Designing a nanobody against a DUF7716 domain protein

The target was a DUF7716 domain-containing protein from Oscillospiraceae: MENMQITTIKDALINAPNLLWSDSLFLPDTLIWELETKAVICDPDDVESEDDEIPQIAKEMGLPLSIGIQDIQQVMDNARQQVEDCSIEQLFEAFLYYYDNDAFIEF

The starting nanobody, numbered sequentially along its chain: QVQLVESGGGLVQPGGSLRLSCAASGSTSRLYSRGWYRQAPGKQRELVAHITSGKREIYADSVKGRFTISRDNAKNTVYLQMNSLKPEDTAVYYCNELTYPFGSSGGITGRYEDSWGQGTQVTVSS

Backbone model:
């Protein structure tokens, strides 16, 4: 059974602790993202054929980029260890930095 | 405010090469995307290429394999190397940067702002 959630980056970051660690967040290949950028959370292995690299819903919504939910959970935890009561904007910056650099941000 | 200074345009024969430069002064964050759009007479402005602070490169299909975007962080400058130029590449090339302003909470905002250069003419003569 397909298990997928249409969401935004904002909601994915806020809800990260409650998301399934084995899922991925699928994102558009655009110049830059915003908190309200639409995204999909689903199982990255839930593909229609062995030749497909990403799930059908991600293809249909034009979301070819991805990051694992487990990675997002670690990035959010790292940010919260550095800043008590992290704002969504700080979480967003930490997320963008991690995606771009494969490293945790230093505030 | 980010200020963008473009250079490197000119007149070249088909098959020739040019290198555009875009230097920035001012900054709102360490996260940005900078590159070029172009506009030919009577046409809409279109993306040519962008590079992010995280090294992701984005190209229009019409320029893939011929144009290469790169950056020099020490000079805060982005370059567009244009090879195998064609008459259809004739346009005004505008440097563009997308950045996040700082919010009141000490981090970036969740929305970006655009900055644009004044444009440089590239003409590929037949």

Every structure and outcome here came from computational prediction, not from measurement.

1. G54R, in CDR2, came out far behind the starting design in the prediction. Gly54 had only grazed the target's Asp100. Arginine might have paired with that acid, but the mutant had no reliable pose, suggesting that this spot needed glycine's small size or flexibility.

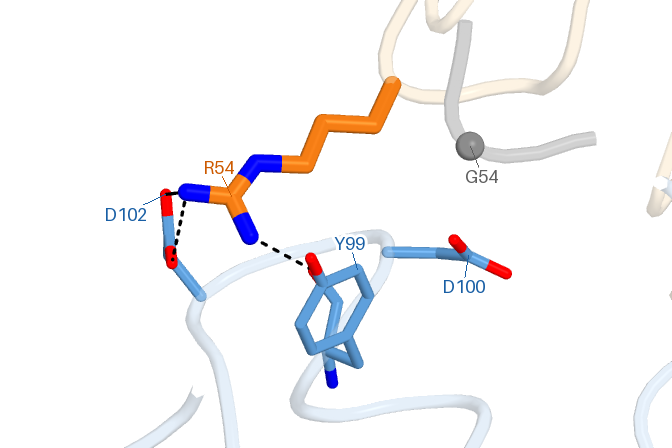
G54R near the target's Tyr99, Asp100 and Asp102, with the old side chain gray, the new one orange and target residues blue. Dashes in these pictures mark polar contacts in a single prediction; some don't hold up in repeat predictions, and the text doesn't count them.

2. H50M, also in CDR2, ranked worse. Methionine lay against the target's Leu31 just as histidine had, and the binder's Ser33 gained a hydrogen bond to that leucine's backbone. The contacts did not explain the setback, and the starting design remained the incumbent.

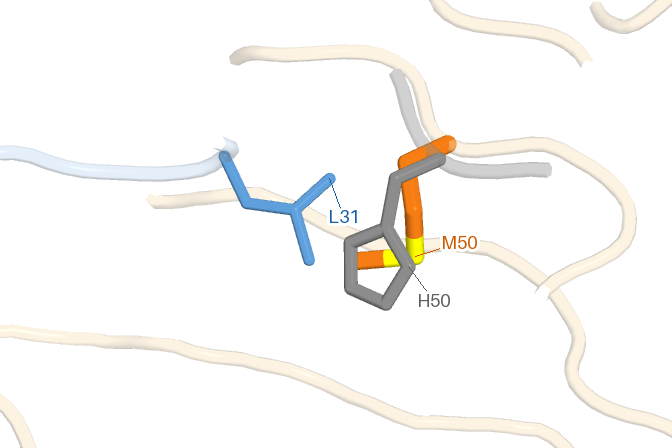
H50M beside the target's Leu31.

3. With S53Y and G103S, the modelled interaction got stronger, making this mutant the incumbent. In CDR2, Ser53 had merely brushed the target's Asp100, whereas tyrosine reached Ile32, Trp33 and Leu96 and hydrogen-bonded to the Trp33 backbone. In CDR3, Ser103 met the target's Glu89 where glycine had made no lasting contact. The framework's Arg71 also gained a salt bridge to Asp100. An aromatic ring suited that hydrophobic patch, though either mutation could have contributed.

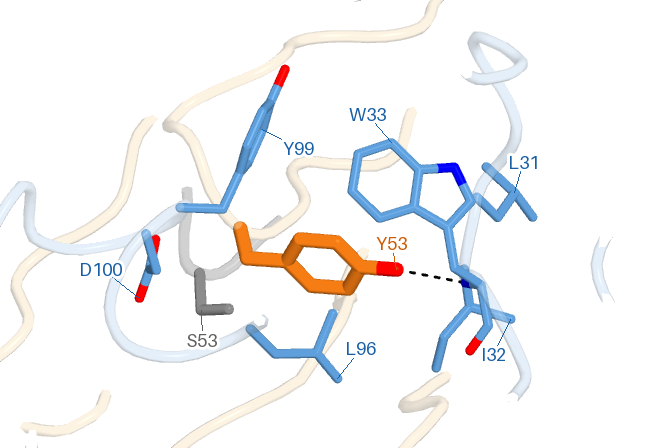
S53Y among the target's Ile32, Trp33, Leu96 and Asp100, with the old binder overlaid on the new pose.

4. G54D with L98I ranked far worse than the incumbent and gave no dependable pose. Gly54's backbone had hydrogen-bonded to the target's Asp100, while Leu98 in CDR3 had rested on the target's Leu31 and Ile32. With both charges now faring poorly at position 54, any side chain might have been unwelcome, but isoleucine's different branching could also have mattered.

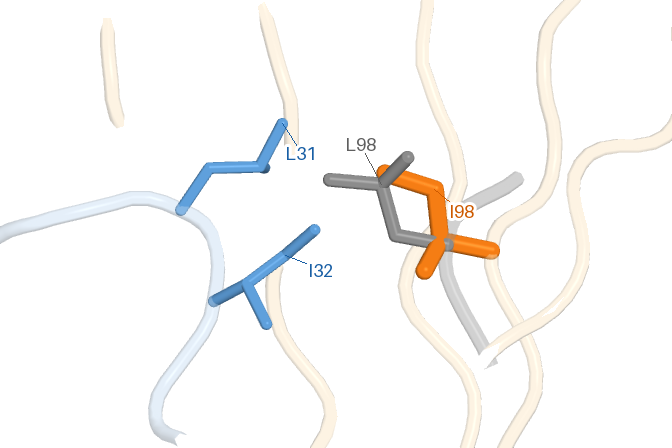
L98I beside the target's Leu31 and Ile32.

5. Pairing L31F with R56K made the modelled interaction much weaker. In CDR1, phenylalanine kept leucine's contacts with the target's Leu96 and Tyr97 and added Glu93. In CDR2, lysine preserved arginine's salt bridge to Asp29 but lost its hydrogen bond to the Thr30 backbone and its packing against Leu65. The binder's Tyr53 also left Trp33. Charge alone perhaps could not replace arginine's broad guanidinium group, although the bulkier Phe31 might have shared the blame.

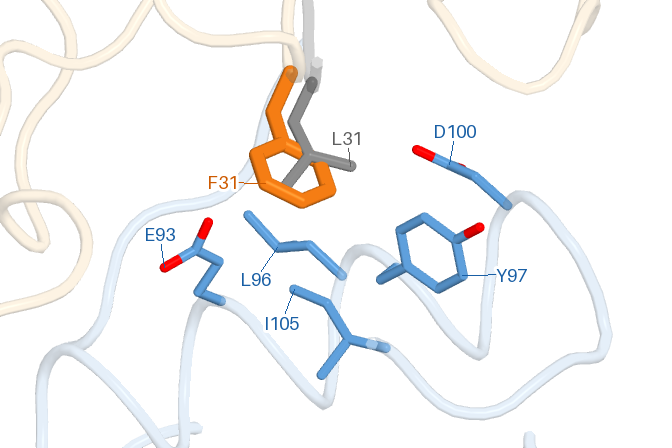
L31F near the target's Glu93, Leu96 and Tyr97.

6. The CDR3 mutations L98G and G106A fell far behind in the prediction. Removing the Leu98 side chain ended its packing against the target's Leu31 and Ile32, and the binder's Tyr53 and Tyr100 lost Ile32 too. Ala106, like glycine, only skimmed the target's Ser87, Glu89 and Gln90. A loosened hydrophobic cluster seemed the likelier cause.

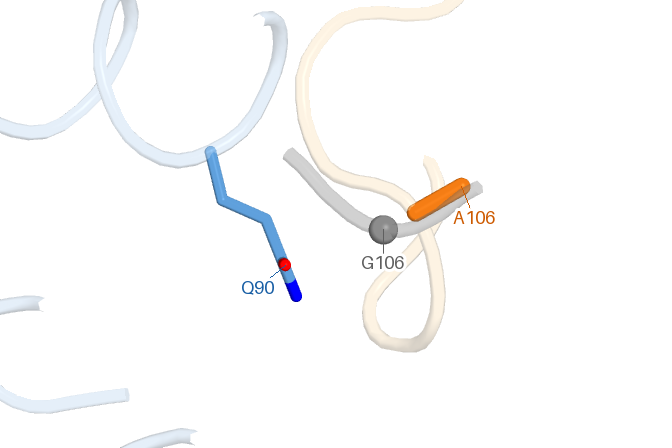
G106A near the target's Gln90.

7. S33F and G110F together ranked much worse. In CDR1, Phe33 touched the target's Ile32 but gave up serine's hydrogen bond to the target's Leu31 backbone. In CDR3, Phe110 lay against Leu35, Ile88 and Glu89, replacing glycine's backbone bond to Leu35. The binder's Arg56 lost its bond to Thr30, and Arg71 its salt bridge. The added packing apparently could not offset these polar losses.

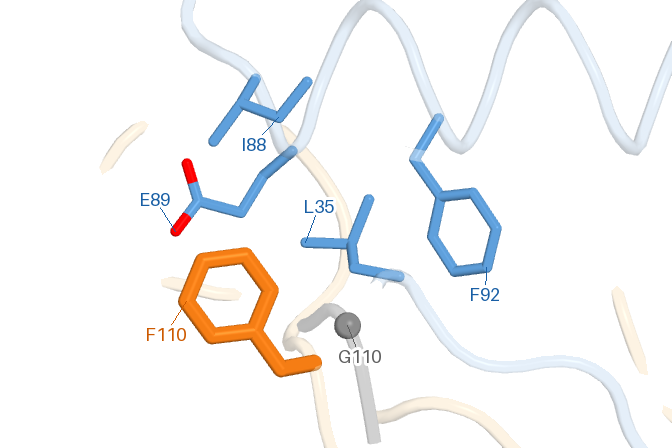
G110F among the target's Leu35, Ile88, Glu89 and Phe92.

8. R111N, in CDR3, greatly weakened the modelled interaction. Arginine had leaned on the target's Glu34, while the shorter, neutral asparagine found no steady partner. The binder's Ser103, Ser105 and Gly110 lost contacts as well, so arginine may have helped position the loop against this acidic surface.

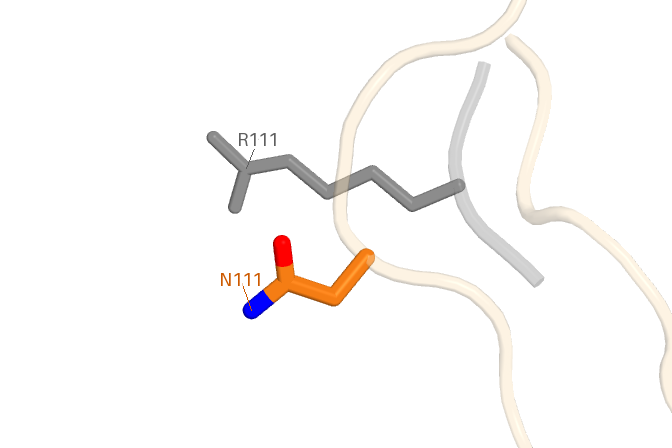
R111N, with the old binder overlaid on the new pose and no target residue near enough to draw.

9. The mutant carrying Y53E and T99F came out far behind in the prediction. Glu53 gave up tyrosine's hold on the target's Ile32, Trp33 and Leu96 and only grazed Asp100. In CDR3, Phe99 lost threonine's faint contact with Ile32. Salt bridges from the binder's Arg56 and Arg71 also disappeared. An acid was probably a poor substitute for a ring on this hydrophobic patch, though its effect was not isolated.

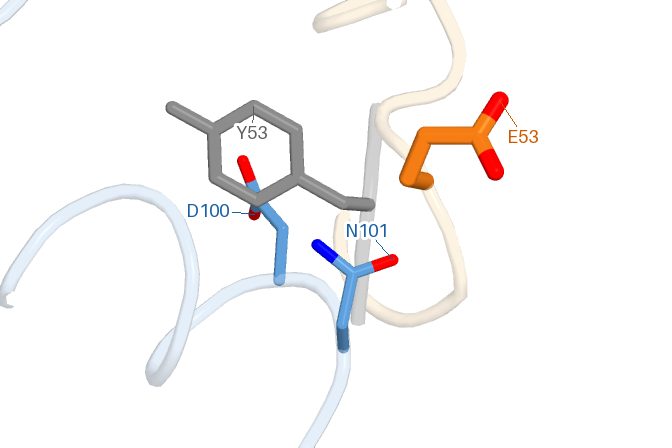
Y53E near the target's Asp100 and Asn101, with the old binder overlaid on the new pose.

10. Y100W, in CDR3, ranked far worse. Tyrosine had packed against the target's Ile32, Phe92 and Leu96 and hydrogen-bonded to the Trp33 backbone. Tryptophan retained only Ile32, and the binder's Tyr53 lost its packing on the same patch. The larger ring system, lacking a hydroxyl, apparently fitted poorly.

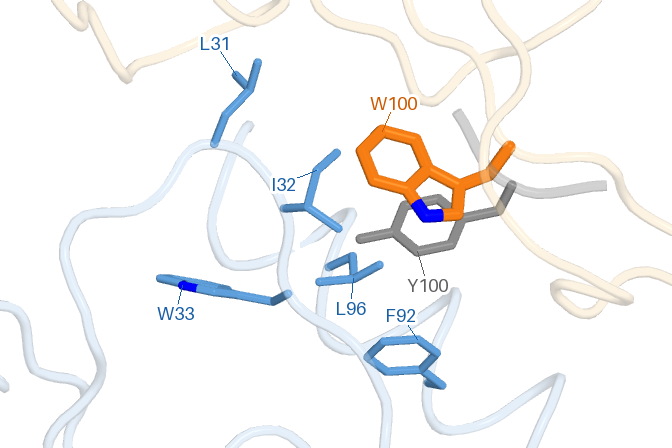
Y100W among the target's Leu31, Ile32, Trp33, Phe92 and Leu96.

11. Y100L also left the modelled interaction far weaker. In place of tyrosine's packing and hydrogen bond, leucine managed just a glancing contact with the target's Leu96. Taken with the tryptophan result, this suggested that the site needed tyrosine's shape or hydroxyl, beyond simple hydrophobicity.

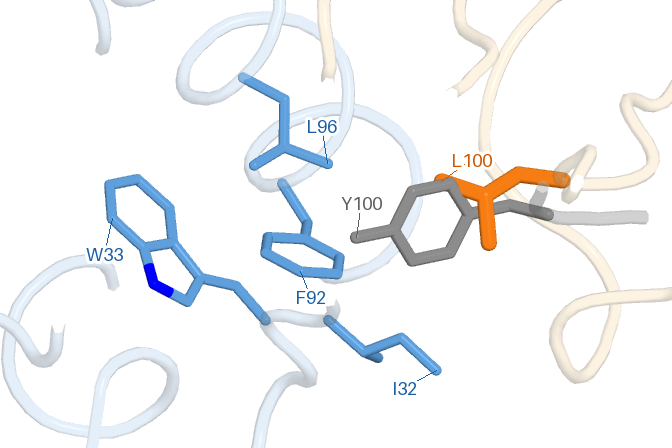
Y100L near the target's Ile32, Trp33, Phe92 and Leu96.

12. S105N with G107R, both in CDR3, ranked much worse. Asn105 lost serine's backbone hydrogen bond to the target's Ser87. Gly107 had skimmed Glu89, Gln90 and Glu93, yet arginine formed no salt bridge and merely brushed Glu89. The binder's Tyr53 and Tyr100 both left Ile32, hinting that larger residues here disturbed the wider interface.

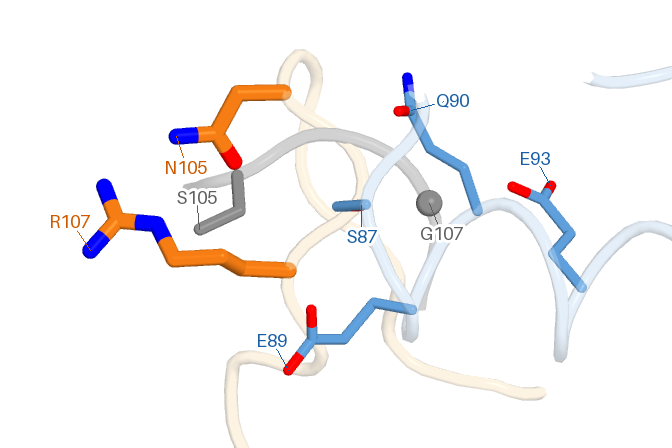
S105N and G107R near the target's Ser87, Glu89, Gln90 and Glu93.

13. K55G and F102G came out ahead in the prediction, and the incumbent now carried them alongside S53Y and G103S. Position 55 in CDR2 only grazed the target's Asp100 before and after, and position 102 in CDR3 had no stable contact either way. The binder's Ser33 gained packing on the target's Leu31, while Arg56 traded its Asp29 salt bridge for a backbone hydrogen bond. These changes offered no clear explanation, though the glycines may have let the loops settle more easily.

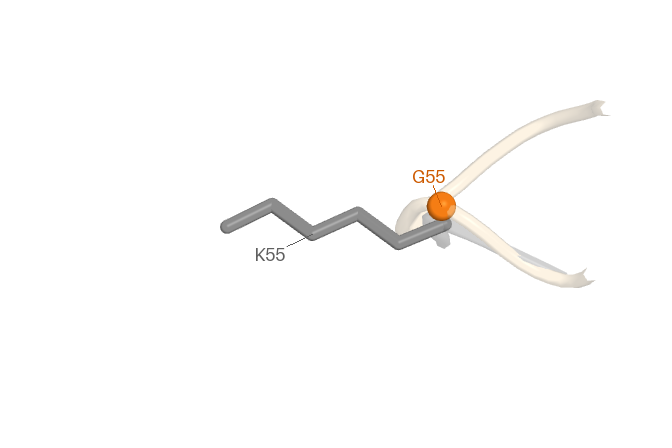
K55G, with no target residue near enough to draw.

14. Y53E with G107S ranked far worse than the new incumbent, and the pose shifted. Tyr53's contacts, which by then included the target's Tyr99 and Asp100, gave way to a glutamate close to the like-charged Asp100. Ser107 lost glycine's light contacts around the target's Glu89. Lost packing and repulsion were plausible causes, although Y53E again had a companion mutation.

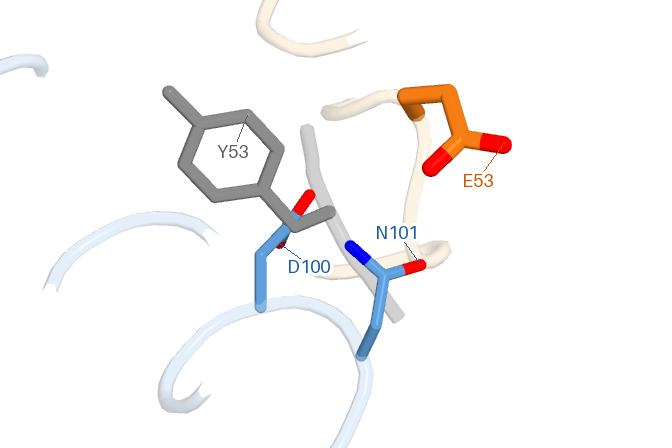
Y53E beside the target's Asp100 and Asn101, with the old binder overlaid on the new pose.

15. I108N, in CDR3, strengthened the modelled interaction and was carried forward. Isoleucine had packed against the target's Phe92 and Glu93 and made a backbone bond with Glu89. Asparagine shed the packing but hydrogen-bonded to the Glu89 backbone through its side chain. The binder's Arg56 regained its Asp29 salt bridge and reached Trp33. A polar amide may have suited this helix edge better, perhaps by letting the loop rearrange.

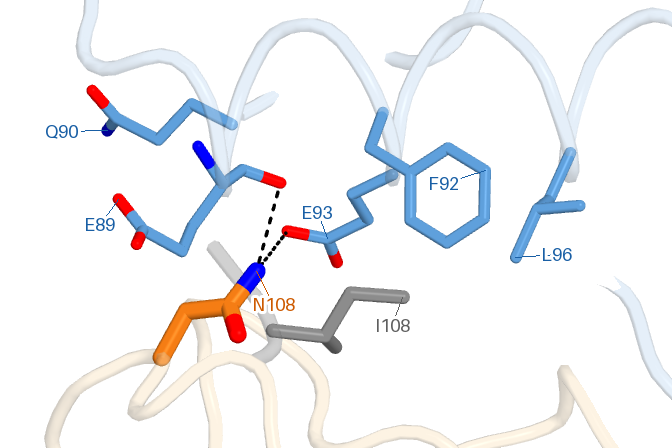
I108N beside the target's Glu89, Phe92 and Glu93.

16. R56G with I58N, both in CDR2, fell far behind the incumbent in the prediction, with no trustworthy pose. Arg56 had engaged the target's Asp29, Thr30, Trp33 and Leu65, and Ile58 had covered the target's Thr30 and Leu31. Together the mutations probably removed the binder's grip on this loop.

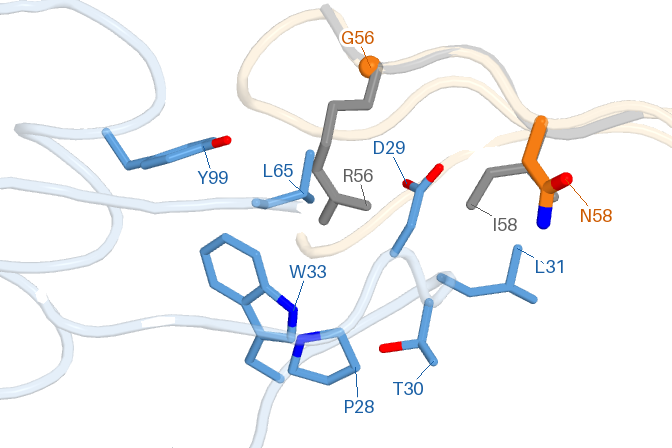
R56G and I58N near the target's Asp29, Thr30, Leu31, Trp33 and Leu65, with the mutant overlaid on the earlier pose.

The best design was mutant 15, carrying S53Y, K55G, F102G, G103S and I108N. It ranked far better than the start and had a confidently predicted interface: QVQLVESGGGLVQPGGSLRLSCAASGSTSRLYSRGWYRQAPGKQRELVAHITYGGREIYADSVKGRFTISRDNAKNTVYLQMNSLKPEDTAVYYCNELTYPGSSSGGNTGRYEDSWGQGTQVTVSS

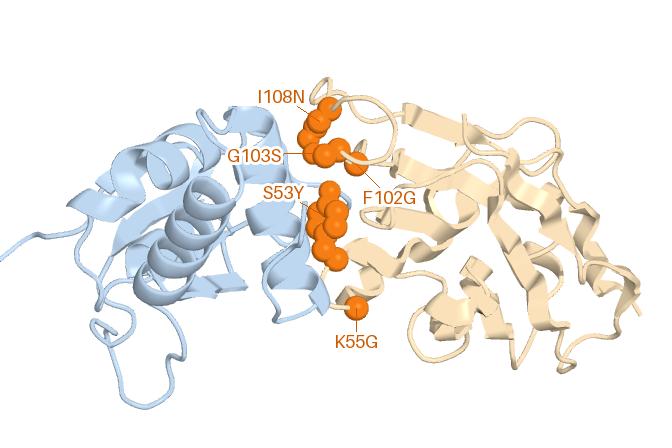
The final complex, with the target pale blue, the binder pale orange and side chains that differ from the start as orange spheres.

The predictions favored covering the hydrophobic surface formed by the target's Leu31, Ile32 and Trp33 and its helix residues Phe92 and Leu96. Tyrosines at binder positions 53, 100 and 112 did much of this, supported by His50 and the aliphatic Leu31, Ile58 and Leu98. In the final model, the binder's Tyr100 lay along the helix and bonded to the Glu89 backbone, while Tyr112 bonded to the Trp33 backbone.

Around that core, the favored design paired the binder's Arg56 with the target's Asp29, and Arg71 with Asp100. Its small polar residues supplied hydrogen bonds: Ser33 and Thr52 to the target's Leu31 backbone, Ser103 to Glu93, and Asn108 to the Glu89 backbone. The predictions also favored keeping Arg111 and Gly54, and adopting glycines at 55 and 102, tested only as a pair.

They argued against methionine at 50, arginine at 54, and tryptophan or leucine at 100. With less certainty, because the mutations came in pairs, they also disfavored acids near the target's Asp100, replacing the binder's Arg56 or Leu98, and enlarging its CDR3 glycines at 106, 107 and 110.